The target was a GLPGLI family protein: MRQIFTILFLLYFTVSFGQVTDKAFVDRWLRMCDEKIEVDSVRAYYIDRQYFTDTAKINDRLRTIPPSKIKSIWYSKMKTDNYVPGRGSIYVTTIQKMDTKDVEGWMKEARKLYVDKYVSYSQHILTESKDPVLVIDGQAVSATIAKSALDKIDPKEIYDISVNGFFPVPTSIFGQNAKNGLVQIWTKQKYKE

The starting design was a 63-residue minibinder: DDIEEFAEFALRNNFSTKQLKELLESKLKFIKEPDPEITEEQIKEIKEDYQKIVEEFEKKRNS

Predicted complex (target, then binder):
Amino acid sequence: MRQIFTILFLLYFTVSFGQVTDKAFVDRWLRMCDEKIEVDSVRAYYIDRQYFTDTAKINDRLRTIPPSKIKSIWYSKMKTDNYVPGRGSIYVTTIQKMDTKDVEGWMKEARKLYVDKYVSYSQHILTESKDPVLVIDGQAVSATIAKSALDKIDPKEIYDISVNGFFPVPTSIFGQNAKNGLVQIWTKQKYKE
Amino acid sequence: DDIEEFAEFALRNNFSTKQLKELLESKLKFIKEPDPEITEEQIKEIKEDYQKIVEEFEKKRNS
Repeated sequence: MRQIFTILFLLYFTVSFGQVTDKAFVDRWLRMCDEKIEVDSVRAYYIDRQYFTDTAKINDRLRTIPPSKIKSIWYSKMKTDNYVPGRGSIYVTTIQKMDTKDVEGWMKEARKLYVDKYVSYSQHILTESKDPVLVIDGQAVSATIAKSALDKIDPKEIYDISVNGFFPVPTSIFGQNAKNGLVQIWTKQKYKE
Repeated sequence: DDIEEFAEFALRNNFSTKQLKELLESKLKFIKEPDPEITEEQIKEIKEDYQKIVEEFEKKRNS
């Protein structure tokens, strides 16, 4: 049953976004998050702090990034960008090894976001979760066990962590609880080396 | 707010102050090169916003 969910999720992700990271992949991601983004008009891509404006070079760089290595996709349109026709910029970052001290700091921030009470259920029923979505190694964790799973992870086992790394907020991809936040953890077991 | 949002982006992606300044200089160059009619006053406004981004970033980083 767990393997069936994993296989179905991988098939859904592949069909929705494709098997290769490229400009079309990123454009589809952003349009799913906010249909108002004029992705075809964006002239500036920043990929791991490297600047690109040529579509062929953007695709060449993006194609070196497996979709499973994407940490954040961020669209930004600053007011001063209005001097150039309303284009905005797209920022793509990849999973990178994070020092354990930084991991500990982000884990502390992430844990503060988990406020739901799932202690006794004979007396209290939550009508709407206020907790963020937790994703570990690309797999969403059930909301009812997310806080416990987060509390049990040893920071020394964490390769990288992201708290709210996407903009616009990806509720269409991770579900409505992503409006409360999105915590992504990548373990050294899967991402070492 | 665009300024705070961009500073937050830089923080969450582990930029150094130097890396953030370099990114903003590249962004300014991208704005200037395709539009030679951009005025000195418009460039000043952009630079002021970029300086506010760096200040907000450092405030968040030091908190």

All structures and binding effects described here were predicted by computer, and none was measured in a laboratory.

The first mutant combined Lys29Glu and Ile38Leu, and it came out ahead in the prediction. Position 29, in the binder's second helix, made no lasting contact with either side chain. In the loop that follows, isoleucine had rested against the target's Tyr83, while leucine only grazed it. Elsewhere, binder Asn14 picked up the target's Met98. These contacts did not clearly explain the gain, but the mutant became the working design.

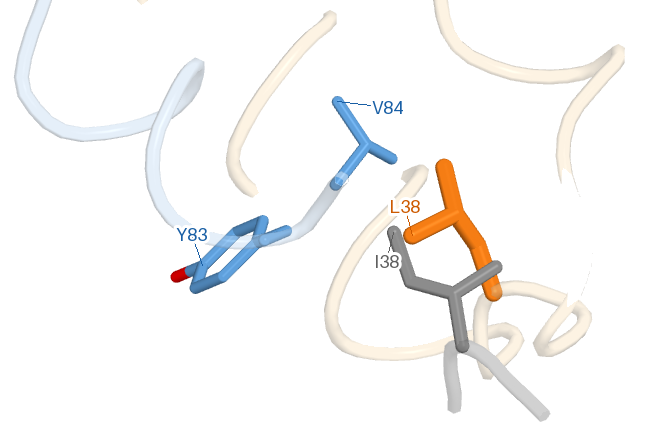
Ile38Leu is shown beside target Tyr83 and Val84, with the old side chain in gray, the new one in orange and target residues in blue. Only one of the repeated predictions is pictured each time, with dashes for its possible hydrogen bonds; the text counts only contacts that most of the models share.

Pro34Val, Asp35Asn and Asp49Tyr together were predicted to bind more tightly. Val34 reached the target's Val84, and Asn35 hydrogen-bonded to the backbone of target Tyr83, where neither old residue had held a contact. In the third helix, Asp49 had just brushed target Thr80. The larger tyrosine lay across target Met78, Lys79 and Thr80 and hydrogen-bonded to the Lys79 backbone. Any of the three could have helped, and all were carried forward.

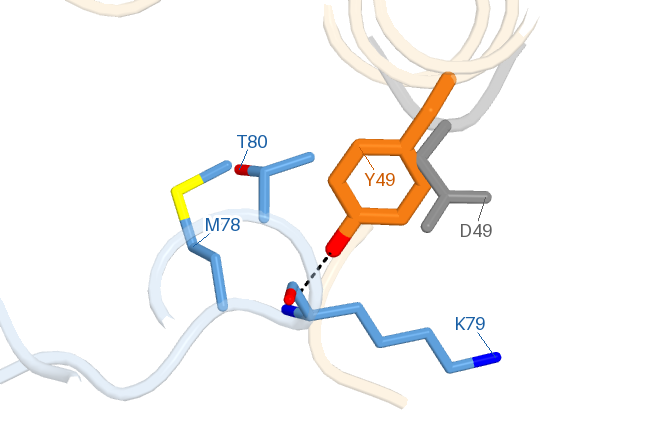
Asp49Tyr is shown with the target's Met78, Lys79 and Thr80.

Ile3Ala, Lys52Glu and Arg61Lys left the prediction about where it was. None of these positions in the first and third helices engaged the target before or after, which may be why even a charge reversal was tolerated. The changes were not kept.

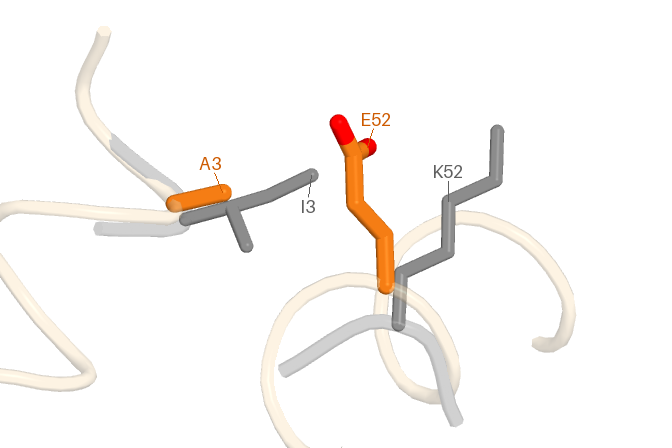
Ile3Ala and Lys52Glu are shown, with no target residue near enough to draw.

For Val34Pro, Tyr49Asp and Lys52Glu, the predicted effect was negative. Proline gave up the contact with target Val84, and the short aspartate only skimmed target Thr80 where tyrosine had covered a broad patch. Position 52 again stayed off the interface, so the two reversions were the likelier cause. The working design stood.

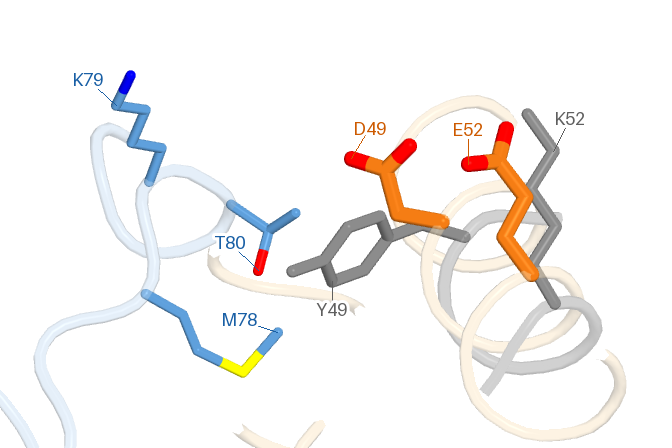
Tyr49Asp and Lys52Glu appear with target Met78, Lys79 and Thr80.

A mutant carrying Glu5Lys, Phe6Leu and Val34Pro was, by the model, about as likely to bind as the working design, and it was set aside. In the first helix, Lys5 traded glutamate's faint touch on target Trp74 for contact with target Phe167. Leu6 sat against the target's Met78 and Tyr91 as phenylalanine had, suggesting that a hydrophobic side chain could serve there without a ring. Pro34 again lost target Val84, so that contact was either dispensable or compensated for.

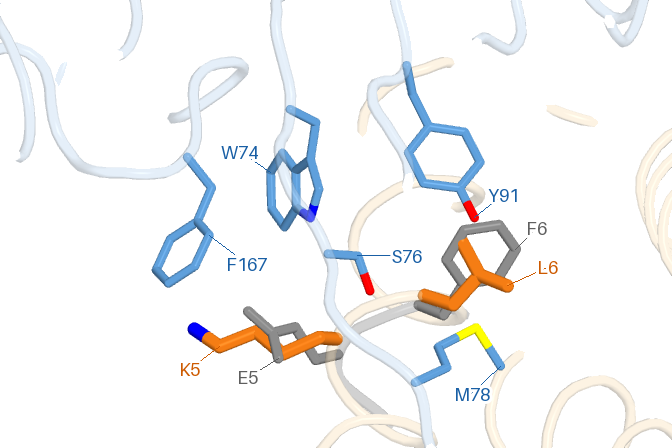
Phe6Leu and Glu5Lys are drawn among target Trp74, Ser76, Met78, Tyr91 and Phe167.

With Arg12Lys and Lys27Phe, the binder was predicted to bind much more weakly. Lys12 stayed against target Trp106 and Asn164 but lacked arginine's hydrogen bond to the backbone of target Val163. In the second helix, Lys27 had formed a salt bridge with target Asp81 and hydrogen bonds with target Ser89 and Tyr91. Phenylalanine fitted against the target's Tyr46, Met78 and Tyr91, but its ring could replace none of those polar bonds. That loss was a plausible cause, though it was not tested alone. Both changes were dropped.

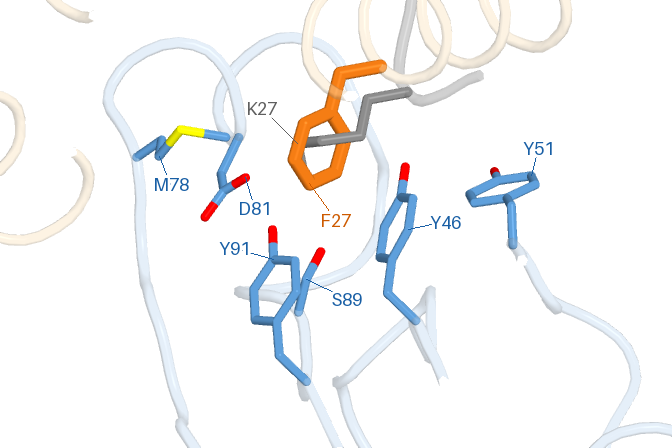
Lys27Phe is shown among target Tyr46, Tyr51, Met78, Asp81, Ser89 and Tyr91.

The predicted effect of Glu37Lys with Tyr49Glu was neutral. Loop position 37 stayed clear of the target. Glu49 kept contact with target Thr80 while losing Met78 and Lys79, and the binder's Ile31 and Val34 gained target Val84 and Pro85, respectively. Tyrosine thus seemed not to be essential at position 49, although it remained in the unchanged working design.

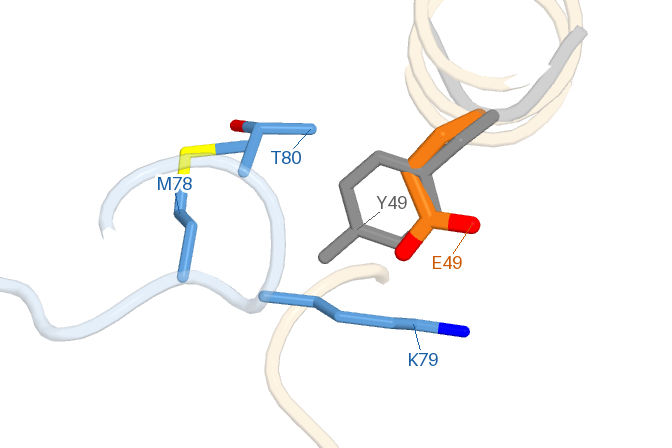
Tyr49Glu appears beside the target's Met78, Lys79 and Thr80.

Phe15Arg, Ser26Ala and Val34Glu came out behind in the prediction and were discarded. Phe15, in the binder's first loop, had leaned on target Tyr46, whereas arginine put a positive charge near the target's own Arg49. Ala26 kept only a trace of serine's contact with target Tyr51, and Glu34 lost target Val84. Charge repulsion and looser packing could both have contributed.

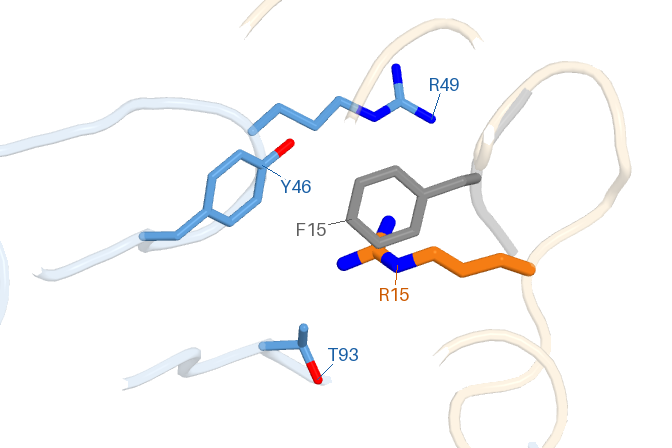
Phe15Arg is drawn with target Tyr46, Arg49 and Thr93.

Leu11Arg, Leu23Lys and Lys27Arg made the binder far less likely to bind, by the model. The mutant could not be placed reliably on the target, so its contacts were unknown. Previously, Leu11 had touched target Trp106, Leu23 had nestled among target Tyr46, Tyr51 and Tyr91, and Lys27 had paired with target Asp81. Putting charges where leucines had met aromatic rings may have been costly, as may the bulkier arginine at position 27. None of the changes was kept.

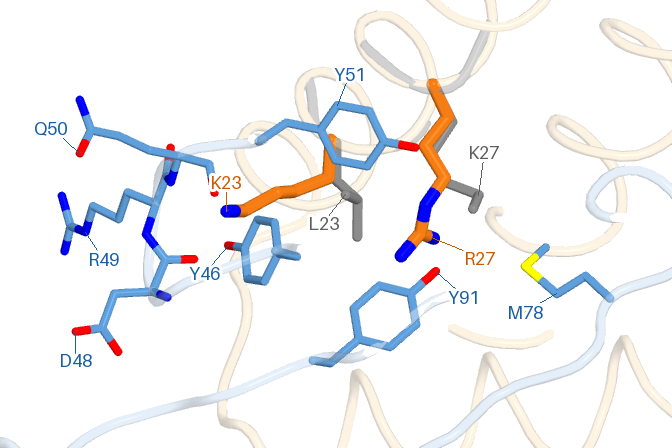
Lys27Arg and Leu23Lys are laid onto the earlier design's pose, near target residues including Tyr46, Arg49, Tyr51, Met78 and Tyr91.

The mutant with Phe6Tyr, Ile46Leu and Tyr50Ile fell far behind in the prediction. Tyr6 preserved the contacts with target Met78 and Tyr91 and added a hydrogen bond to the latter. In the third helix, however, Leu46 held target Tyr83 but lost Thr80. Ile50 left the interface, giving up tyrosine's packing against target Met78 and Thr80 and its hydrogen bond to Thr80. Those losses offered the readiest explanation, and the working design stayed as it was.

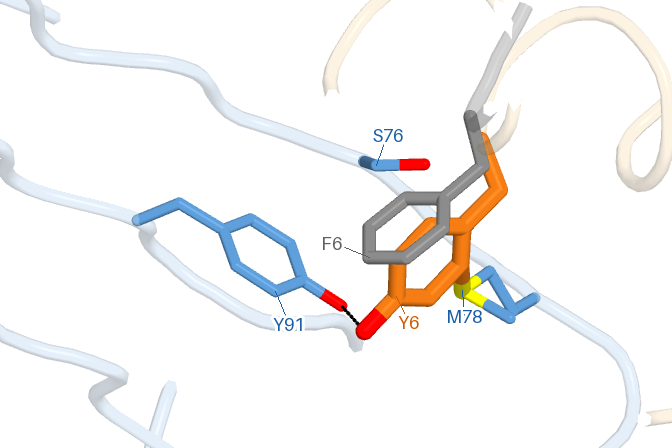
Phe6Tyr is shown next to target Ser76, Met78 and Tyr91.

Phe57Tyr and Lys60Arg had a large positive predicted effect. Neither of these third-helix positions had a stable contact with the target, before or after. Farther away, binder Phe9 gained target Thr93, and binder Phe15 moved from target Tyr46 to Arg49 and Thr93, while the binder's Leu23 and Ser26 stopped packing against target Tyr51. An indirect effect on the helical bundle was possible, but the contacts did not explain so large a gain. This mutant became the working design.

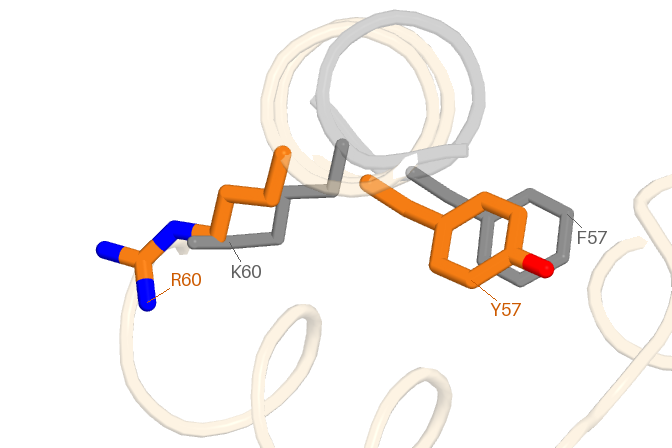
Phe57Tyr and Lys60Arg are shown, with no target residue close enough to include.

Ile3Lys, Leu11Ile and Leu38Ile were together predicted to bind more weakly, and they were not adopted. Little changed locally: position 3 stayed off the target, Ile11 still met target Trp106, and Ile38 still met target Tyr83. Elsewhere, new hydrogen bonds appeared, but the binder's Phe9 and Phe15 lost target Thr93, and its Gln19 lost a hydrogen bond to target Gln96. These distant losses may have mattered, though their origin was unclear.

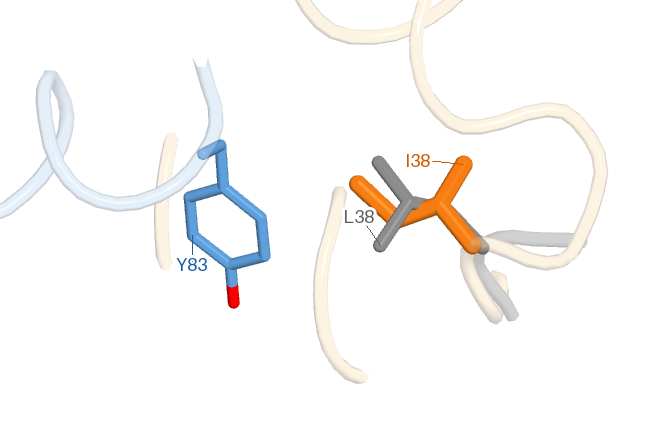
Leu38Ile is shown beside target Tyr83, with the old binder laid onto the new pose.

By the model, Asp2Thr, Glu29Asp and Tyr49His left the binder much less likely to bind. Thr2 kept target Met78 but lost aspartate's hydrogen bond to the backbone of target Lys79. His49 kept target Thr80 but also let go of Lys79, and Asp29 lost a glancing touch on target Tyr51. Since glutamate at position 49 had shed Lys79 without evident cost, that loss alone seemed insufficient, and the change at position 2 may have contributed. The working design was retained.

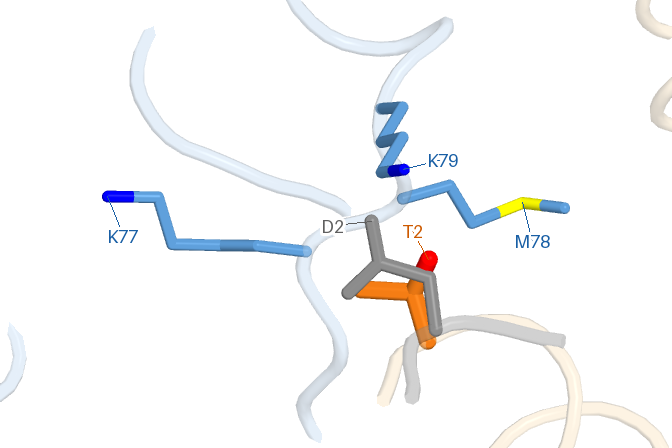
Asp2Thr appears with target Lys77, Met78 and Lys79.

The predicted effect of Glu29Met, Gln42Leu and Ile46Lys was strongly negative. Met29 held no contact, and Leu42 only brushed target Tyr83, which glutamate's and glutamine's marginal roles at these positions made a small difference. Ile46 had rested on target Thr80 and Tyr83. Lysine kept Tyr83 and hydrogen-bonded to the backbone of target Lys79, but lost Thr80, as leucine had. This hinted that isoleucine's branched shape suited the site, though neither replacement was tested alone. The changes were rejected.

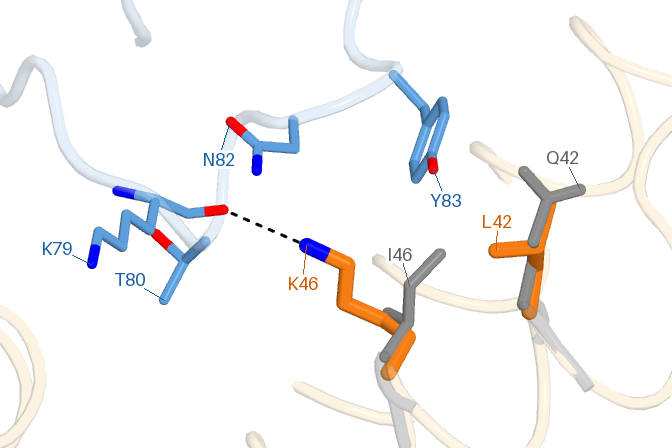
Ile46Lys and Gln42Leu are drawn with target Lys79, Thr80, Asn82 and Tyr83.

Gln19Val with Glu22Leu, both in the second helix, came out far behind in the prediction. Valine still touched target Arg49 but could not make glutamine's hydrogen bond to target Gln96. Leucine erased the salt bridge between Glu22 and target Arg49 and found no contact in its place. This polar patch appeared to need polar partners, and neither change was kept.

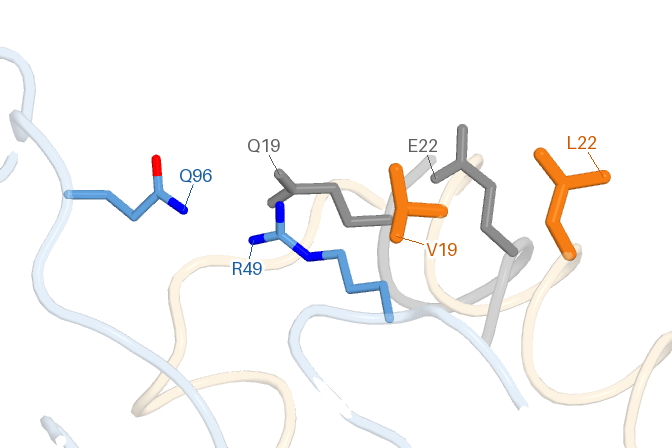
Gln19Val and Glu22Leu are shown with the target's Arg49 and Gln96.

The best design overall was the working design that emerged from the Phe57Tyr and Lys60Arg mutant. It also carried Lys29Glu, Pro34Val, Asp35Asn, Ile38Leu and Asp49Tyr, and it was predicted to bind much more tightly than the starting design, with a confidently modelled interface.

Its sequence was: DDIEEFAEFALRNNFSTKQLKELLESKLEFIKEVNPELTEEQIKEIKEYYQKIVEEYEKRRNS

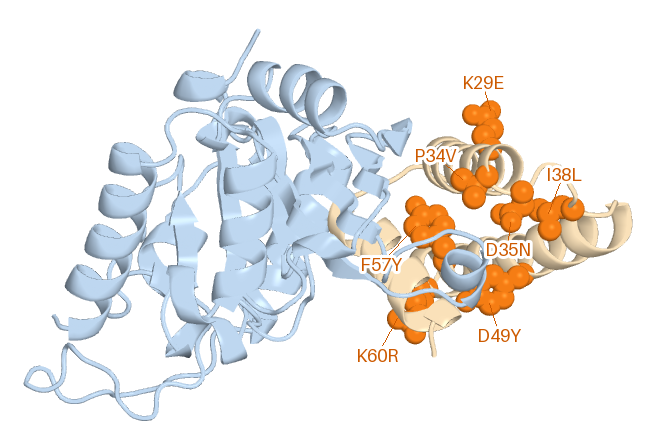
The whole final complex is shown with the target in pale blue, the binder in pale orange and the side chains that differ from the start as orange spheres.

Because changes always came in groups, the needs of single positions remained inferences. The predictions favored hydrophobic side chains at binder positions 6, 9, 23 and 30, covering a target surface rich in aromatics: Tyr46, Tyr51, Trp74 and Tyr91. Along the target stretch from Met78 to Val84, they favored the binder's Ile46 and Tyr50, supported by Asn35 and Leu38, with more latitude at Val34 and Tyr49. The preferred polar pairings were binder Lys27 with target Asp81 and Tyr91, binder Glu22 with target Arg49, binder Gln19 with target Gln96, and binder Asp2 with the backbone of target Lys79. Away from the interface, the binder's Tyr57 and Arg60 were favored as a pair. The predictions argued against putting positive charges at binder positions 15, 23 or 46, replacing the polar side chains at 19, 22 and 27 with hydrophobic ones, and pulling positions 46 and 50 away from the target's Thr80.